Side-chain substitutions in a minibinder against a Williamsia DUF2505 domain-containing protein

The target was a DUF2505 domain-containing protein from Williamsia.

Target sequence: MASEISHIEPYPCSMERLYATLTDERYWRDRVATMAGGGGELISCAADKSGFRAVVRQPIPATSIPAALTRFVPSRVNVEYTESWLPRETARAAGTFVSTVISMPASIDARVELRAVGPDRCDMHFEGTVTASVPVVGAMVEKMMMAQTAEGFRIEREFTLDWLARPRV

Starting binder sequence: MSKEKKERIEAYESQLEALDEAIEKLAEVYEKNKDDEEAVKQAISLLFVLKRFVYQLFDHLLRRR

Every structure and effect reported here came from computational prediction, not from measurement.

The first variant had aspartate in place of Arg8, a residue of the binder's first helix that formed salt bridges with target Glu151 and Glu158. It was predicted to bind less avidly than the starting design, which remained the current lead. Asp8 paired with target Arg154 but lost the original bridges and lay near Glu151, probably a poor electrostatic exchange.

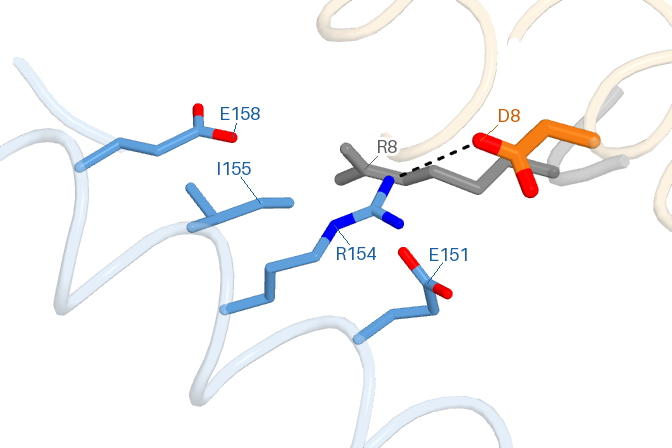
Aspartate (orange, new) in place of Arg8 (gray, old), with target Glu151, Arg154, Ile155 and Glu158 in blue. Dashes in these pictures mark polar contacts in a single prediction; the discussion ignores those that don't recur across predictions.

Methionine was tried in place of Leu26, which packed from the first helix against target loop residues Val136 and Val137. The computed verdict was favorable, and this variant became the current lead. Met26 kept the same partners, and binder Lys25 also reached Val136. The flexible, unbranched side chain may have fitted this hydrophobic loop better.

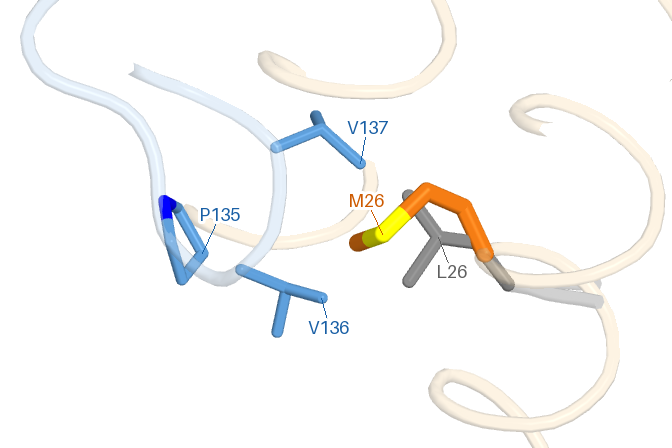
Methionine in place of Leu26, beside target Pro135, Val136 and Val137.

Phenylalanine in place of Met26 was combined with tryptophan in place of Val29 and isoleucine in place of Tyr55. Met26 touched the target's valine pair, Val29 had no steady partner, and Tyr55 had met target Thr63 in the starting design. The predicted consequence was greatly weakened binding. No reliable complex emerged, so crowding by the new rings was only a possible explanation.

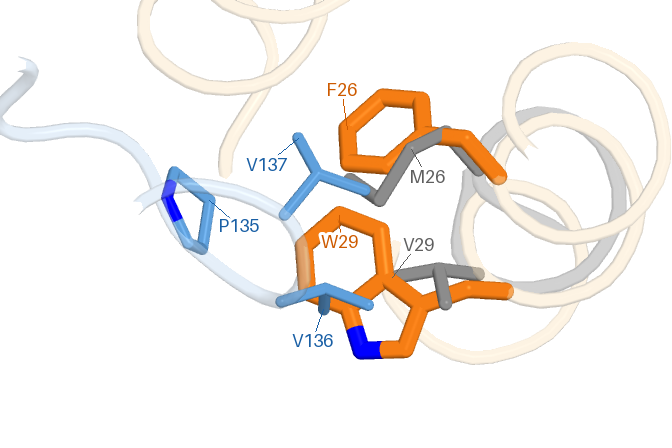
Phenylalanine in place of Met26 and tryptophan in place of Val29, near target Pro135, Val136 and Val137.

In the second helix, threonine was put in place of Ser45, which hydrogen-bonded to the backbone of target Phe72 and touched Met104. The modelled effect was neutral, and the current lead stood. Thr45 lost that bond but packed against Pro74 and Met104, its extra methyl group perhaps compensating.

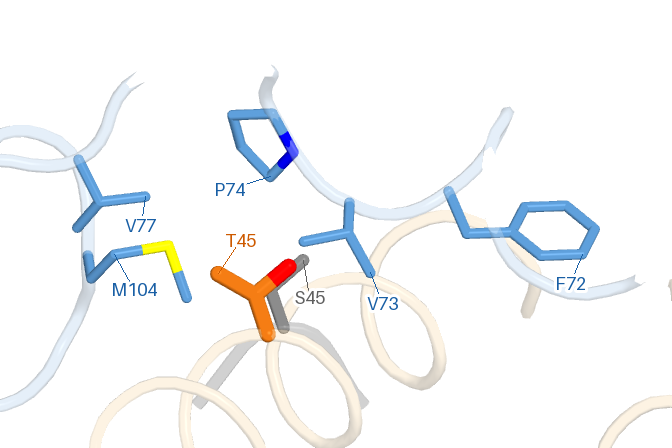
Threonine in place of Ser45, among target Phe72, Pro74 and Met104.

Histidine was tested in place of Phe48, which rested on target Ile65, Leu69 and Val73. Binding was expected to stay flat, and the substitution was not adopted. His48 retained only Val73, suggesting that the wider phenyl contact contributed little.

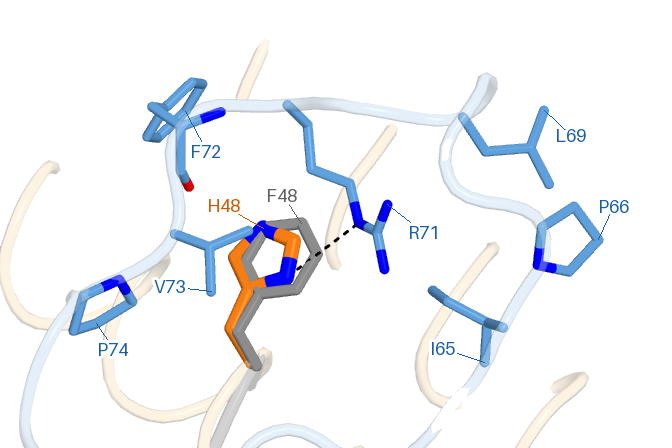
Histidine in place of Phe48, with target Ile65, Leu69 and Val73.

Another variant had valine in place of Leu47, a neighbor of target Val137. It was predicted to bind less avidly than the current lead. Val47 only grazed Val137, Met140 and Val141, and binder Ala22 lost Met140. The shorter side chain probably underfilled this hydrophobic patch.

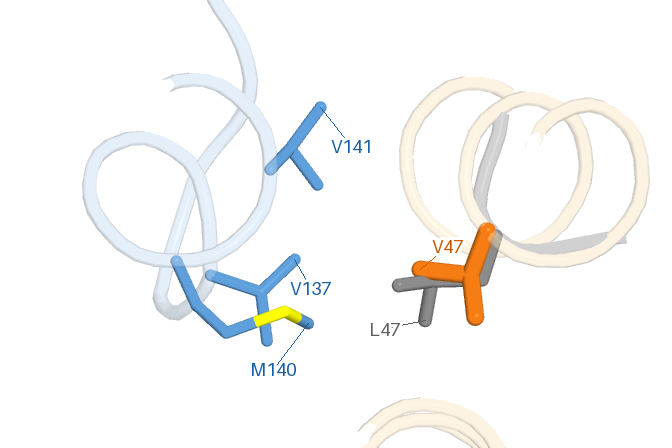
Valine in place of Leu47, facing target Val137, Met140 and Val141.

Glutamate in place of Met26, phenylalanine in place of Val40 and lysine in place of Leu50 were introduced together. On the target, Met26 lay against Val136 and Val137, Val40 brushed Pro135, and Leu50 packed on Val141 and Met144. The computed verdict was strongly unfavorable, and no dependable binding geometry was found. Placing charges against hydrophobic surfaces was a plausible cause, although no substitution was isolated.

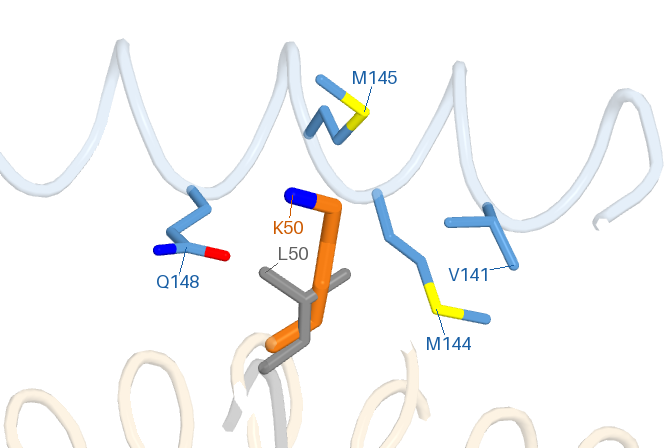
Lysine in place of Leu50, near target Val141, Met144, Met145 and Gln148.

Histidine was then put in place of Tyr30, which leaned on target Phe72 from the first helix. Binding was predicted to be preserved, and the current lead was kept. His30 still met Phe72, so a smaller ring apparently sufficed.

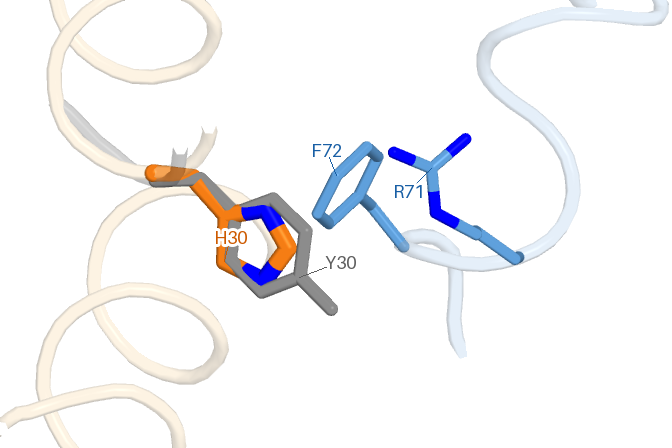
Histidine in place of Tyr30, beside target Arg71 and Phe72.

Lysine was tried in place of Arg63, which ended the second helix and scarcely reached target Gly37. The modelled effect was neutral, and arginine was retained. Lys63 had no steady partner, consistent with a peripheral position.

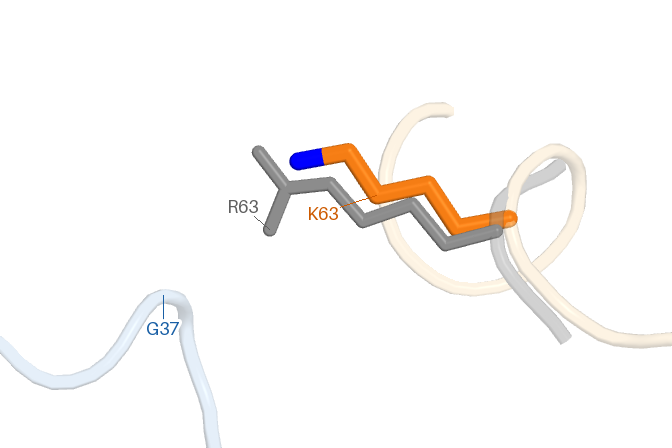
Lysine in place of Arg63, near target Gly37.

Isoleucine was introduced in place of Ala27, a first-helix residue in marginal contact with target Leu69. Binding was expected to go up, and this variant became the current lead. Ile27 packed against Phe72, and binder Arg52 gained a hydrogen bond to the backbone of target Ile60. The larger hydrophobic side chain likely filled space that alanine had left empty.

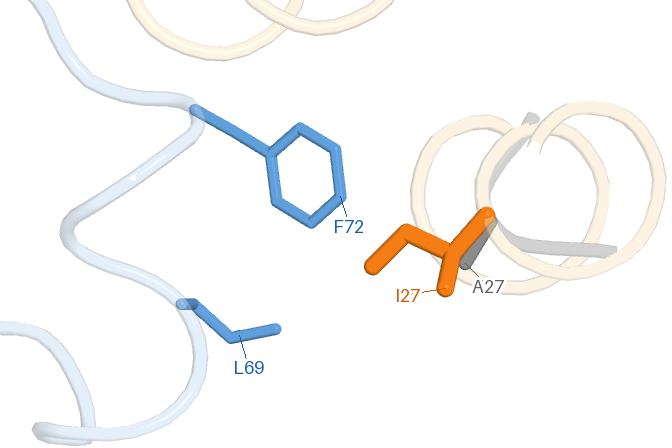
Isoleucine in place of Ala27, with target Leu69 and Phe72.

Histidine in place of Phe48 was revisited on this background, where the phenyl ring touched target Ile65, Leu69, Phe72 and Val73. The variant was predicted to bind about as avidly as the current lead and was set aside. His48 again kept only Val73, while binder Ile27 shifted from Phe72 to Leu69, possibly covering some of the vacated surface.

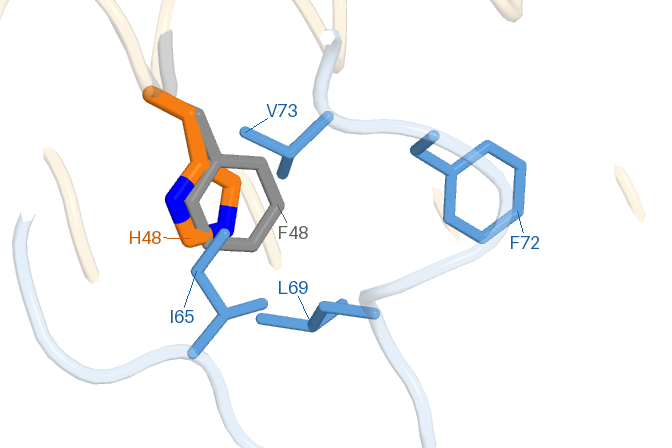
Histidine in place of Phe48, among target Ile65, Leu69, Phe72 and Val73.

Histidine in place of Phe48 was next combined with isoleucine in place of Glu4 and serine in place of Leu50. Phe48 had the contacts just described, Glu4 lay near the like-charged target Glu158, and Leu50 packed on target Val141 and Met144. The computed verdict was unfavorable. Ile4 had no steady contact, His48 kept Val73, and Ser50 exchanged its packing for a side-chain hydrogen bond to Gln148. Lost hydrophobic burial was a likely cause, though not separable from the other changes.

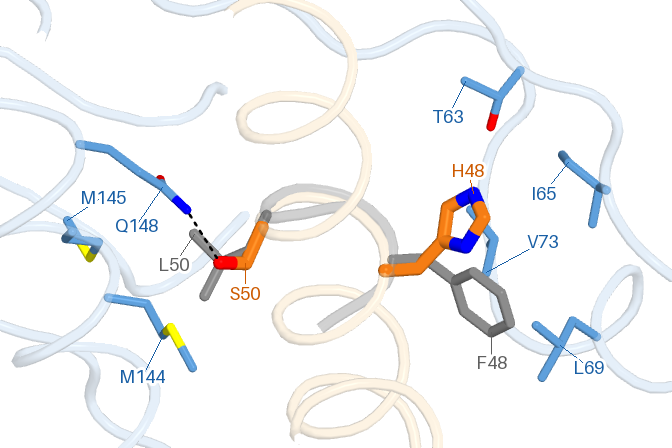
Histidine in place of Phe48 and serine in place of Leu50, with target Val73, Met144 and Gln148.

Aspartate in place of Arg8 and threonine in place of Ser45 were joined by tyrosine in place of Arg52. Arg8 bridged to the target's glutamates, Ser45 bonded to the Phe72 backbone, and Arg52 bonded to the backbone of target Ile60 and Pro74. Binding was predicted to be preserved, leaving the current lead unchanged. Asp8 paired with Arg154, Thr45 kept the backbone bond and met Pro74 and Met104, and Tyr52 packed on Ile60, Pro61 and Ser64. The new packing may have offset the cost seen with Asp8 alone.

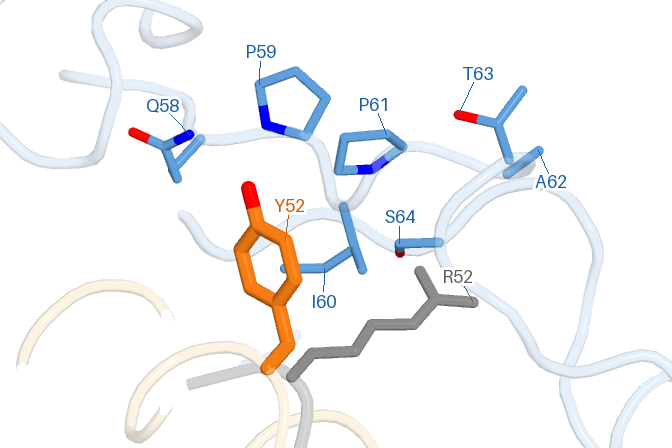
Tyrosine in place of Arg52, along target Ile60, Pro61 and Ser64.

A further variant had valine in place of Ala22, leucine in place of Ala39 and serine in place of Leu47. The original residues touched target Met140, Pro135, and both Val137 and Met140, respectively. The modelled effect was a reduction in binding. Val22 added Val137 and Leu39 kept Pro135, but Ser47 hardly reached Val141, and binder Leu50 lost Val141 and Met144. As with valine, shortening position 47 may have loosened the hydrophobic center.

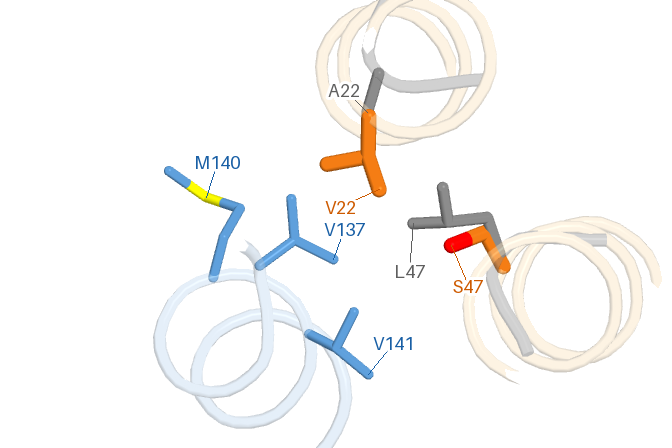
Valine in place of Ala22 and serine in place of Leu47, facing target Val137, Met140 and Val141.

Phenylalanine in place of Gln15, threonine in place of Tyr30 and methionine in place of Arg64 were tested together. Gln15 touched target Met144 and hydrogen-bonded to Gln148, Tyr30 lay on Phe72, and Arg64, in the binder's tail, formed salt bridges with Glu158 and Asp162. Binding was expected to go down sharply. Phe15 and Met64 kept packing contacts without the polar bonds, and Thr30 lost Phe72. Any of these losses could have contributed.

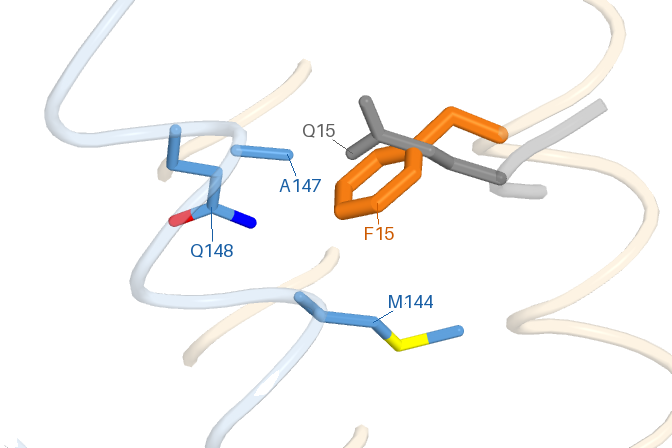
Phenylalanine in place of Gln15, near target Met144, Ala147 and Gln148.

Threonine in place of Ser45 and histidine in place of Phe48 were combined with tyrosine in place of Leu57. Ser45 bonded to the target's Phe72 backbone, Phe48 covered the patch around Val73, and Leu57, in the second helix, touched Glu151. This variant was predicted to bind more avidly and became the current lead. Thr45 packed on Pro74, Val77 and Met104, while His48 hydrogen-bonded to Ser64 and touched Ile65 and Val73. Tyr57 lay along the target helix at Gln148, Glu151, Gly152 and Ile155, bonding to the Gln148 backbone. Because the other substitutions had each been neutral alone, tyrosine was a plausible contributor, but it was never isolated and the changes may have acted jointly.

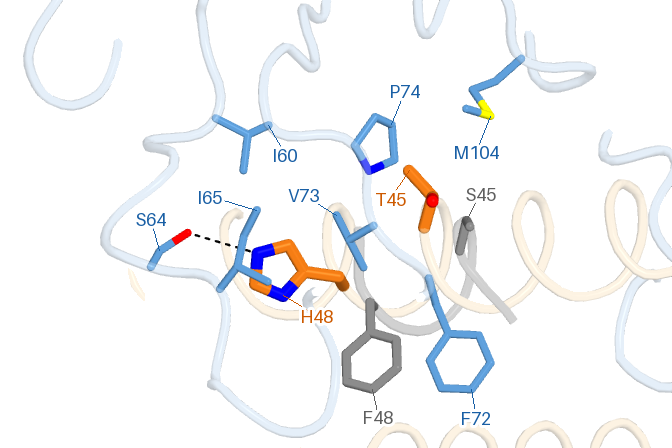
Threonine in place of Ser45 and histidine in place of Phe48, with target Ser64, Ile65, Val73, Pro74 and Met104.

That variant was the best overall. Carrying Met26, Ile27, Thr45, His48 and Tyr57, it had a confidently modelled interface and was predicted to bind far better than the starting design.

Final binder sequence: MSKEKKERIEAYESQLEALDEAIEKMIEVYEKNKDDEEAVKQAITLLHVLKRFVYQYFDHLLRRR

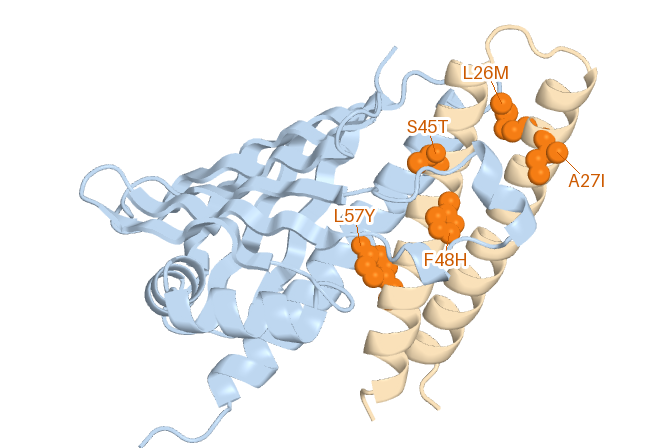
The final complex, with the target pale blue, the binder pale orange and the substituted side chains as orange spheres.

The predictions favored a well-filled hydrophobic center, with binder Leu47 and Leu50 against target Met140, Val141 and Met144, methionine at 26 against Val136 and Val137, and isoleucine at 27 beside Phe72. Around it, they favored Arg8 and Arg64 facing the target's acidic residues, Gln15 bonded to Gln148, and a ring at 30. Tyr57 was favored in combination with Thr45 and His48, while positions 45, 48 and 63 each tolerated a modest change alone. The predictions argued against shortening Leu47 or reversing the charge at 8 on its own and, on evidence from combinations only, against charge at 26 or 50, serine at 50, and paired bulky rings at 26 and 29.